# Side-chain replacements in an antibody Fv against human RPB4

The starting design was an antibody Fv modelled on a largely helical surface of human RPB4, a subunit of DNA-directed RNA polymerase II.

Target sequence: MAAGGSDPRAGDVEEDASQLIFPKEFETAETLLNSEVHMLLEHRKQQNESAEDEQELSEVFMKTLNYTARFSRFKNRETIASVRSLLLQKKLHKFELACLANLCPETAEESKALIPSLEGRFEDEELQQILDDIQTKRSFQY

Starting design: VH: QVQLQESGPGLVKPSQTLSLTCSFSGFSLTNLLNEVGWIRQPSGKGLEWLAHIDSEDNKYYNPSLKSRLTISKDTSKNQVSLKITSVTAADTAVYFCAHLHFITTPFDYWGQGTLVTVSS VL: DIQMTQSTSSLSASVGDRVTITCRASQSVGVLLNWYQQKPGKAVKLLIYYASVLQSGVPSRFSGSGSGTDYTLTISSLQQEDFATYFCQQSYSLPFTFGQGTKLEIK

This is the structural model for those sequences.
Amino acid sequence: MAAGGSDPRAGDVEEDASQLIFPKEFETAETLLNSEVHMLLEHRKQQNESAEDEQELSEVFMKTLNYTARFSRFKNRETIASVRSLLLQKKLHKFELACLANLCPETAEESKALIPSLEGRFEDEELQQILDDIQTKRSFQY
Amino acid sequence: QVQLQESGPGLVKPSQTLSLTCSFSGFSLTNLLNEVGWIRQPSGKGLEWLAHIDSEDNKYYNPSLKSRLTISKDTSKNQVSLKITSVTAADTAVYFCAHLHFITTPFDYWGQGTLVTVSS
Amino acid sequence: DIQMTQSTSSLSASVGDRVTITCRASQSVGVLLNWYQQKPGKAVKLLIYYASVLQSGVPSRFSGSGSGTDYTLTISSLQQEDFATYFCQQSYSLPFTFGQGTKLEIK
Repeated sequence: MAAGGSDPRAGDVEEDASQLIFPKEFETAETLLNSEVHMLLEHRKQQNESAEDEQELSEVFMKTLNYTARFSRFKNRETIASVRSLLLQKKLHKFELACLANLCPETAEESKALIPSLEGRFEDEELQQILDDIQTKRSFQY
Repeated sequence: QVQLQESGPGLVKPSQTLSLTCSFSGFSLTNLLNEVGWIRQPSGKGLEWLAHIDSEDNKYYNPSLKSRLTISKDTSKNQVSLKITSVTAADTAVYFCAHLHFITTPFDYWGQGTLVTVSS
Repeated sequence: DIQMTQSTSSLSASVGDRVTITCRASQSVGVLLNWYQQKPGKAVKLLIYYASVLQSGVPSRFSGSGSGTDYTLTISSLQQEDFATYFCQQSYSLPFTFGQGTKLEIK
């Protein structure tokens, strides 16, 4: 008997990232960039290493630190702040902001493919200028 | 919804220790992004950062006052305390506590302040 | 230490005026520059962080900008409730330091 399948139309239609519909817990959550998480964890690691009673850091801590190091697009606090300052002046949802800054797409087309909610909300020239400005800030951090 | 409130003695004699408590709500020091600091303002003068403490008990002091300052926290009570030893008339000021965000680093929420007068 | 200088200690203006308050840092602090509003008997209020980002709940007539070591706070059309003292503050490095303040008074 194959009658045990769930009804697709009975699912929770209130969550759809492509339309910026999230659980209400997300509304109060902070959306950190990989670079910001890395900065926080690196700071905590350095404080731990300077302490008289250096404690062994957990495996989860170290895996998270190493992951965010690999995918960190911005090297220092000033660059992170400069990118945040740029993006916070745009009409971006916090999810879209974090995605743009974490993924750093090269073109407006790529950004809309990765972040569907951007479609129809920005002129391609404006979106491309935002992406180019992010790359400019990345280049100055070296 | 974030609220902070200072409490202190109002009047302190010279050479004594000034003790202040900041009680807060709407955030917790169990969150690594939340820090609490103390800023003071002598009458008719500007603002001076004194100290702040992060969620992992790291303490940061203004070097000009560091030998006299002690900051501490009680995470379960949502309180941060500041002690200033060997006070003089120069320590007469309004004392504010404020929330500091680790990433963005502004003092984004302040208490109303409490006046402390050091009088002989 | 990074010194923050607000060269004007007091400024007189009328309701409806466009007002600009300046702040100079002794070295560049990038975008790590904040603006605060202080009224007597009230909590200090954050207006602007990251040099130009408006804090939630702050009216859009407030704006901030900065270049090199020079930063400005602008009120596009002054309202009665905007008469207060305004401070800049750098959060680039410890010790955090404030400008001495600019008092905005009714003309």

Numbering runs sequentially along each chain. Binder residues are marked VH or VL, and unmarked residues belong to the target.

On the heavy-chain side, VH Leu32 and VH Phe102 lay against Leu40, VH Glu56 formed a salt bridge with Arg44, and VH His101 hydrogen-bonded to Glu30. The light chain covered the stretch from Ala81 to Gln89, with VL Tyr50 resting across Ala81, Arg84 and Ser85. All structures and effects on binding were computed, not measured. Each step was compared with the working design, the best one up to that point.

## The edges near Ala81, Gln47 and Gln89

Step 1 combined VH p.Thr105Leu in CDR-H3 with VL p.Val31Ile in CDR-L1 and was predicted to be strongly deleterious. The leucine settled against Arg77, which threonine had only grazed, and the isoleucine reached Ser82 as well as Ala81. Meanwhile, VL Leu32 left Ala81 and VL Tyr49 left Leu88. The added bulk may have shifted the light chain, but neither replacement could be blamed individually.

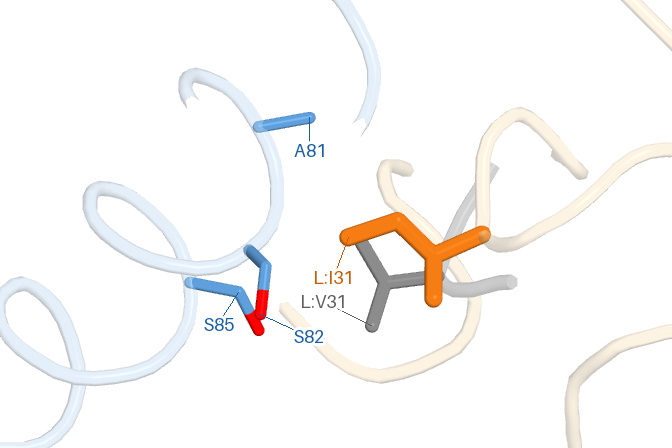
VL p.Val31Ile beside Ala81, Ser82 and Ser85, with the old side chain gray, the new one orange and target residues blue. Here and below, any dashes link polar atoms that lie close in one sampled model; the discussion ignores those that don't recur across predictions.

In step 2, VH p.Asn58Val in CDR-H2 was predicted to be neutral. Valine leaned on Gln47 as asparagine had, suggesting that this contact did not need a polar side chain.

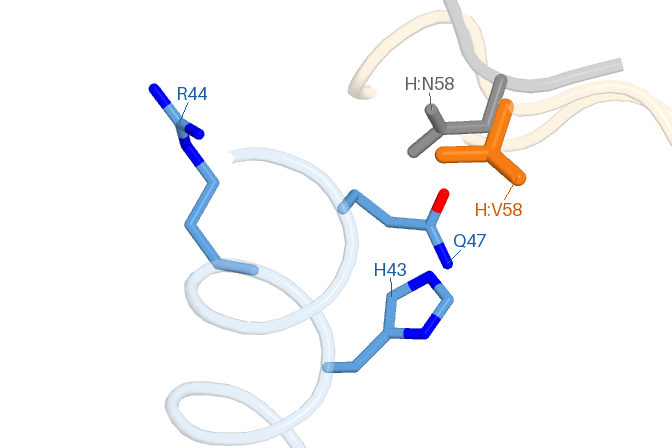
VH p.Asn58Val with target His43, Arg44 and Gln47.

Step 3 paired VH p.Asn58Val with VL p.Ser52Ala in CDR-L2 and was expected to enhance affinity slightly. Valine stayed against Gln47, while alanine gave up the serine's hydrogen bonds to Ser85 and Gln89. Elsewhere, VH Ile103 met Leu40 and VL Tyr92 met Glu78, perhaps offsetting that loss. Both replacements entered the working design.

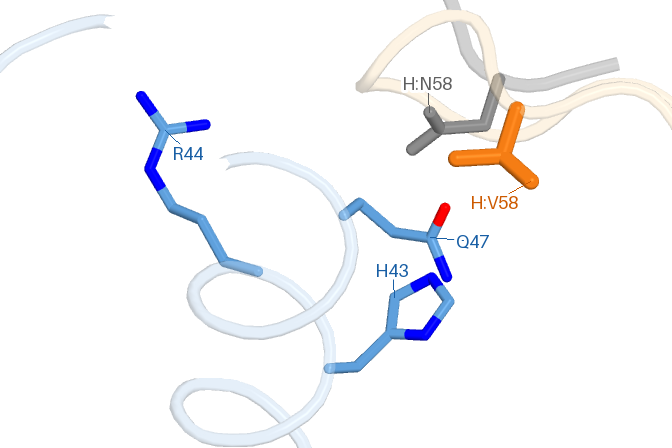
VH p.Asn58Val near target His43, Arg44 and Gln47.

## CDR-H2 against His43 and Arg44

VH p.Glu56Asp, in step 4, was expected to leave affinity about the same and was not kept. The shorter acid preserved the salt bridge with Arg44, though it no longer lay along that residue. The extra length of glutamate seemed to matter little.

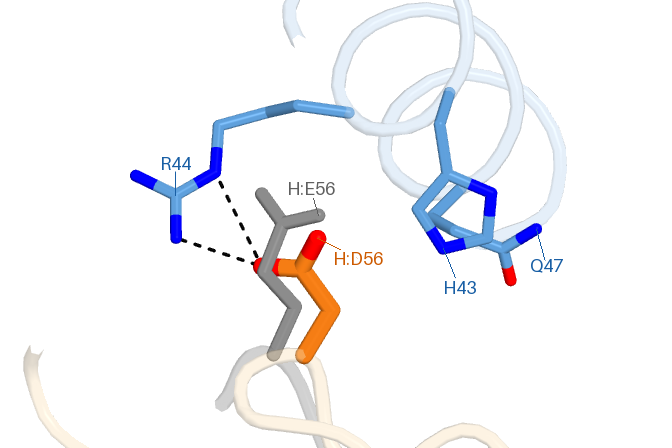
VH p.Glu56Asp with target His43, Arg44 and Gln47.

Step 5 introduced VH p.Asp54Glu, which was predicted to be beneficial. Aspartate had hydrogen-bonded to His43, and glutamate both kept that bond and pressed against the histidine. Its additional methylene probably allowed a closer fit with no change in charge. The replacement was carried forward.

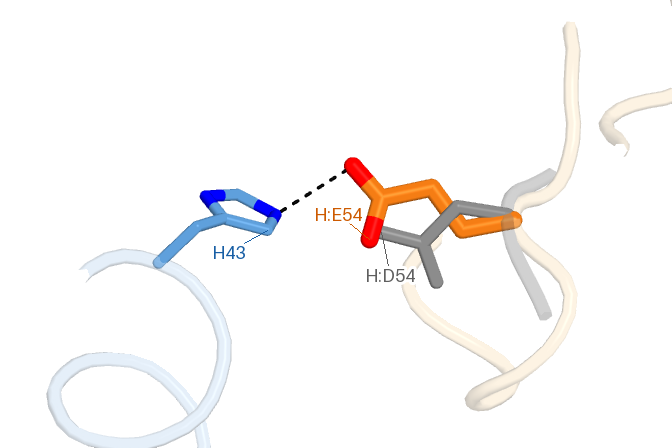
VH p.Asp54Glu beside target His43.

## Around Arg77 and the rim of His43

In step 6, VL p.Leu32Phe in CDR-L1 was expected to enhance affinity. Leucine had touched only Ala81, whereas phenylalanine spanned Arg77, Glu78 and Ala81. A flat ring can cover both a small alanine and the aliphatic stems of charged neighbours, which plausibly explained the gain. It joined the working design.

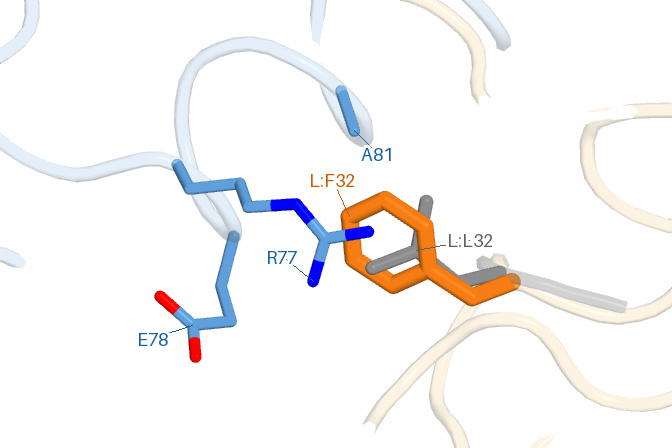
VL p.Leu32Phe with target Arg77, Glu78 and Ala81.

The prediction for step 7, VH p.Tyr60His in CDR-H2, was neutral. Tyrosine only brushed His43 by this stage, and histidine made no lasting contact, so there was apparently little to lose. Tyrosine stayed.

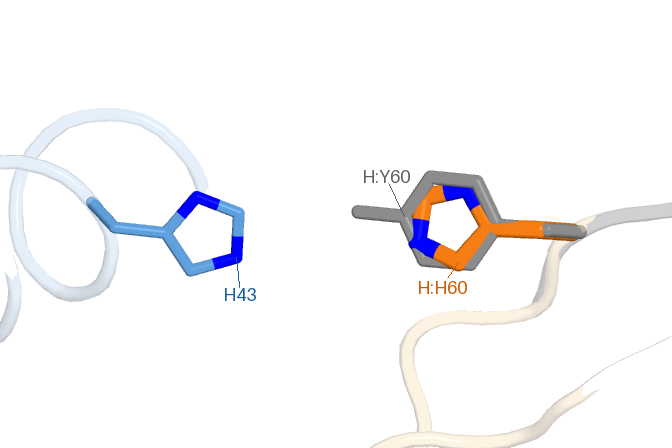
VH p.Tyr60His near target His43.

Step 8 tried VH p.Thr105Leu alone, with no appreciable change in expected affinity. A hydrogen bond to Arg77 gave way to nonpolar contact, and the arginine traded backbone partners in CDR-L3 for others in CDR-H3. Threonine was retained. This cast suspicion on VL p.Val31Ile, or the pairing, in step 1, although the working design had changed since.

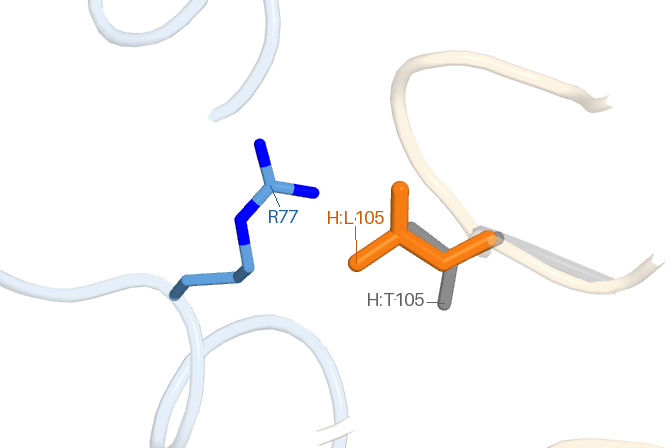
VH p.Thr105Leu beside target Arg77.

## Aromatic rings at Ser85 and Glu30

In step 9, VL p.Tyr50Trp in CDR-L2 was expected to reduce affinity and was set aside. Tryptophan still covered Ala81, Arg84 and Ser85 and extended to Leu88, but the backbone hydrogen bond to Ser85 disappeared, as did the VH Glu56 salt bridge. The larger ring may have gained surface at the cost of fit.

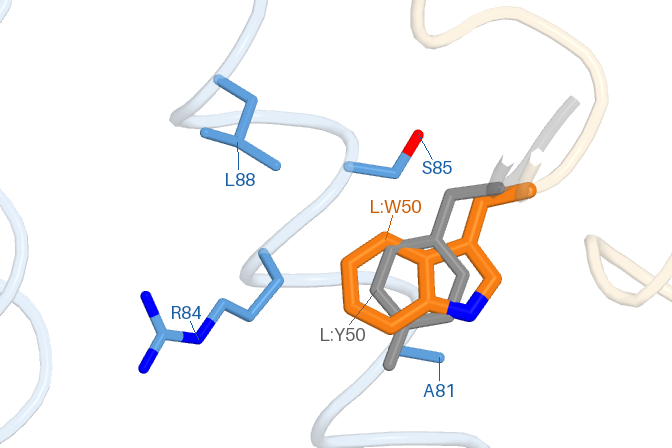
VL p.Tyr50Trp with target Ala81, Arg84, Ser85 and Leu88.

Step 10, VH p.His101Tyr in CDR-H3, was predicted to be deleterious, so histidine remained. Both side chains touched Glu30 and hydrogen-bonded to it. VH Ile103 slipped off Met39, but the contacts offered no clear explanation.

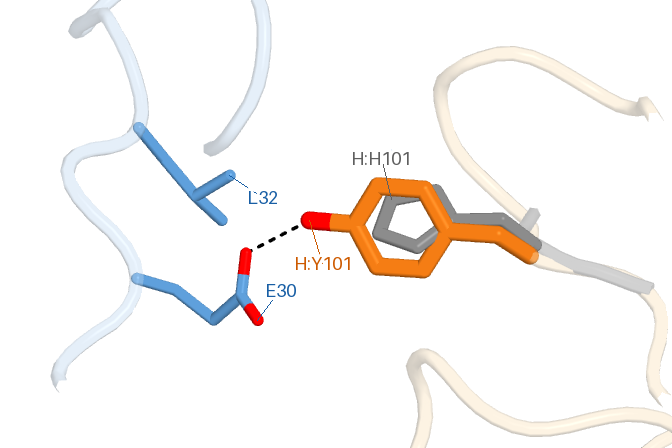
VH p.His101Tyr near target Glu30 and Leu32.

## Charges near Glu78 and Glu30

Step 11 joined VH p.Glu56Asp to VL p.Tyr92Arg in CDR-L3, and the pair was predicted to be neutral. Aspartate held on to Arg44. The new arginine kept the backbone hydrogen bond to Arg77 and added a salt bridge with Glu78. Ion pairs often barely repay the cost of shedding water, which may have applied here. Neither replacement was kept.

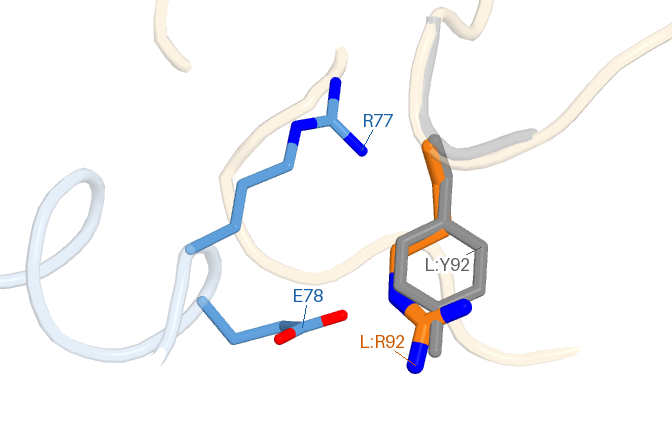
VL p.Tyr92Arg with target Arg77 and Glu78.

For step 12, VH p.Asn34Asp in CDR-H1 with VH p.Thr105Pro, expected affinity was essentially unchanged. Aspartate put a negative charge near Glu30, where asparagine had made no stable contact, and proline removed the hydrogen bond to Arg77. New interactions, including a salt bridge from VH Glu54 to Arg44, may have compensated. The working design stood.

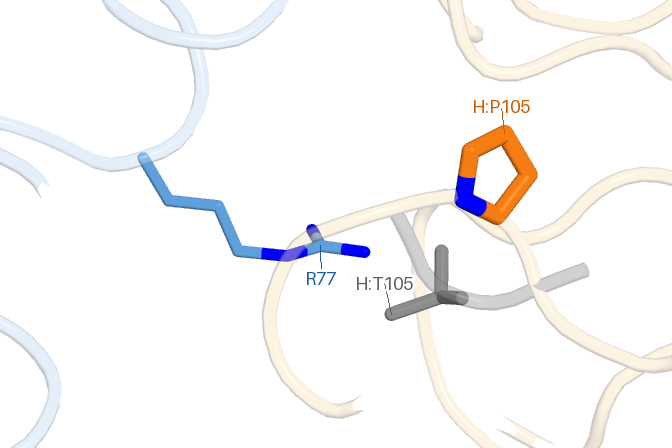
VH p.Thr105Pro near target Arg77.

## The Arg77 helix and the patch from Glu30 to Met39

Step 13 made VL p.Phe32Trp and VL p.Ala52Leu, together expected to reduce affinity sharply. Tryptophan retained Arg77 and Ala81 but lost Glu78, while leucine pressed on Gln89, which alanine had scarcely reached. VL Val31 also came away from Ala81. Crowding along the helix was a plausible cause, though either replacement could have been responsible. Both were dropped.

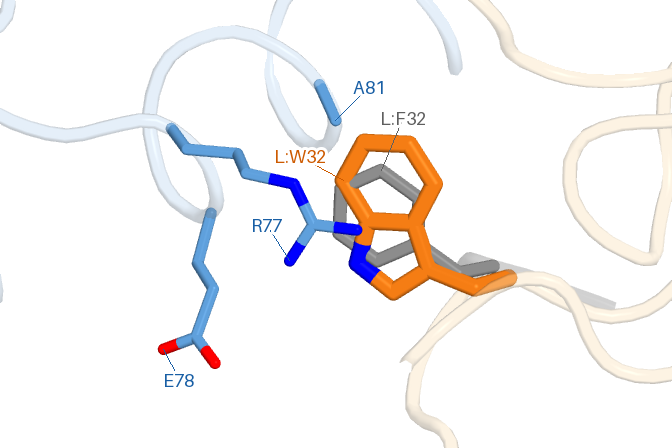
VL p.Phe32Trp with target Arg77, Glu78 and Ala81.

In step 14, VH p.Ile103Lys in CDR-H3 was predicted to be deleterious and was not adopted. Isoleucine had nestled against Glu36 and Met39, whereas lysine left both and only skimmed His43 and Arg77. A positive charge was probably a poor match so near the arginine.

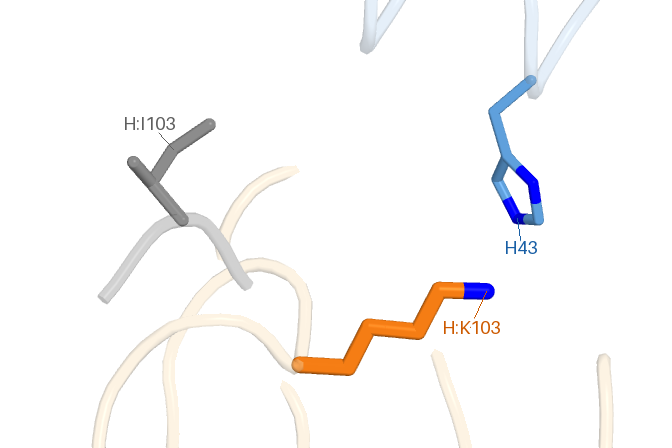
VH p.Ile103Lys near target His43, with the old binder laid onto the new pose.

Step 15 combined VH p.Leu33His in CDR-H1 with VL p.Tyr92Gln and was expected to reduce affinity. Histidine exchanged the leucine's snug contact with target Glu30 and Leu32 for a hydrogen bond to Glu30. Glutamine likewise hydrogen-bonded to Glu78 instead of lying against it. The polar bonds apparently did not repay the lost packing, although the two effects were not separated. Neither was carried forward.

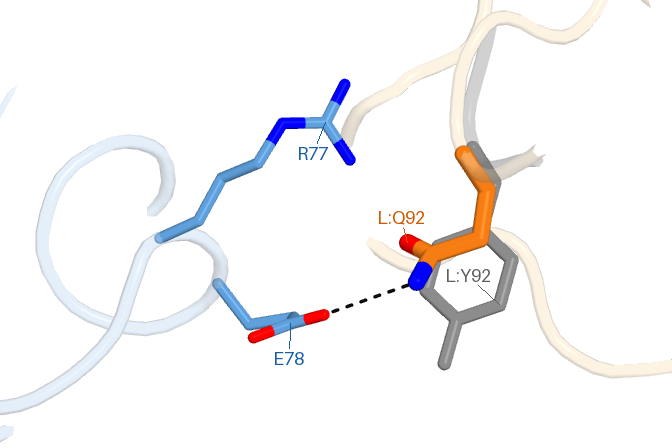
VL p.Tyr92Gln with target Arg77 and Glu78.

## Polar partners for Gln47, Gln89 and Arg77

VH p.Val58Ser, in step 16, was predicted to be neutral. Serine hydrogen-bonded to Gln47 where valine had rested against it, and either kind of contact seemed adequate. Valine stayed.

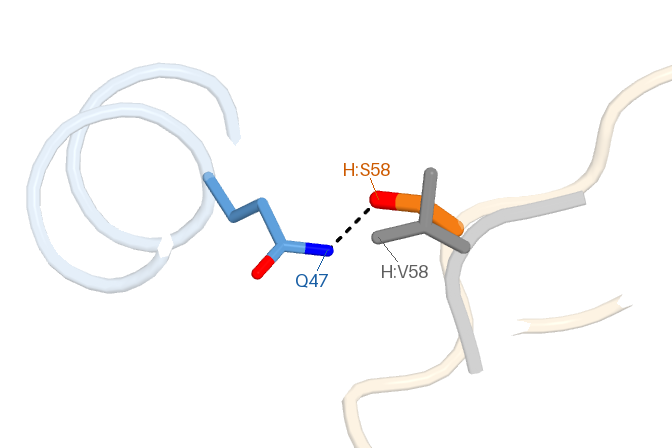
VH p.Val58Ser beside target Gln47.

Step 17, VL p.Ala52Ser, was expected to have little effect on affinity, and alanine was retained. Serine restored the hydrogen bond to Gln89. This indifference cautioned against crediting the small gain in step 3 to alanine alone.

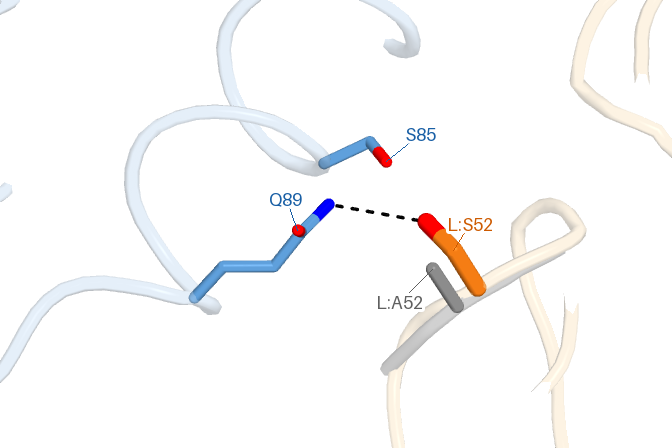
VL p.Ala52Ser with target Ser85 and Gln89.

In step 18, VH p.Glu56Gln with VH p.Ile103Asn was predicted to be neutral, and neither was kept. Glutamine lost the Arg44 salt bridge and made a backbone hydrogen bond to Gln47. Asparagine left Glu36 but stayed on Met39 and hydrogen-bonded to Arg77, as did VH Thr104. Those bonds may have balanced the losses, which included the hold of VH His101 on Glu30.

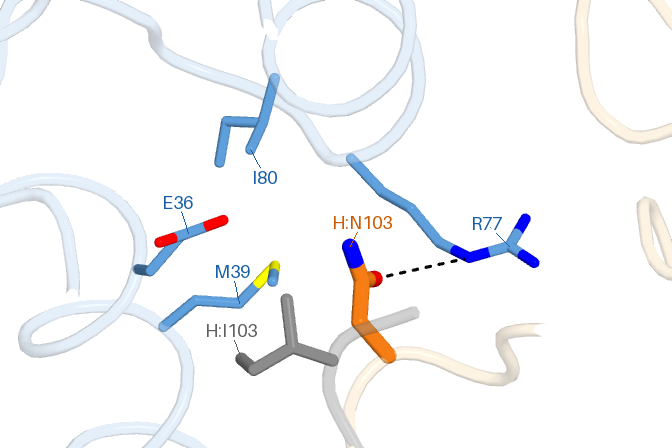
VH p.Ile103Asn among target Glu36, Met39, Arg77 and Ile80.

## The whole interface

The best design overall was the working design from step 6, carrying VH p.Asp54Glu, VH p.Asn58Val, VL p.Leu32Phe and VL p.Ser52Ala. Together these were expected to enhance affinity greatly over the start, and the interface was modelled with confidence.

Final design: VH: QVQLQESGPGLVKPSQTLSLTCSFSGFSLTNLLNEVGWIRQPSGKGLEWLAHIESEDVKYYNPSLKSRLTISKDTSKNQVSLKITSVTAADTAVYFCAHLHFITTPFDYWGQGTLVTVSS VL: DIQMTQSTSSLSASVGDRVTITCRASQSVGVFLNWYQQKPGKAVKLLIYYAAVLQSGVPSRFSGSGSGTDYTLTISSLQQEDFATYFCQQSYSLPFTFGQGTKLEIK

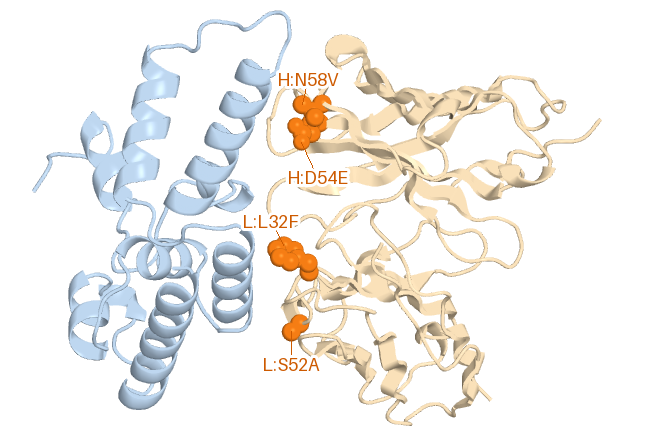
The final complex, with the target pale blue, the binder pale orange and side chains that differ from the start as orange spheres.

The predictions favored close packing on both helical stretches of RPB4. The clearest preferences were glutamate at VH 54, long enough to lie against His43 while bonding to it, and phenylalanine at VL 32, spanning Arg77, Glu78 and Ala81. Tyrosine was preferred to tryptophan at VL 50, and histidine to tyrosine at VH 101. Hydrophobic VH Leu32, VH Leu33, VH Phe102 and VH Ile103 covered the patch from Glu30 to His43, although asparagine was tolerated at VH 103 in one pairing. VH positions 56, 58, 60 and 105 were more permissive, and VL 52 accepted alanine or serine.

The predictions disfavored lysine at VH 103, paired replacements that added bulk at VL 31 or at VL 32 and VL 52 beyond phenylalanine and alanine, and the joint exchange of packing for hydrogen bonds at VH 33 and VL 92. An extra salt bridge or hydrogen bond was not in itself enough to raise predicted affinity.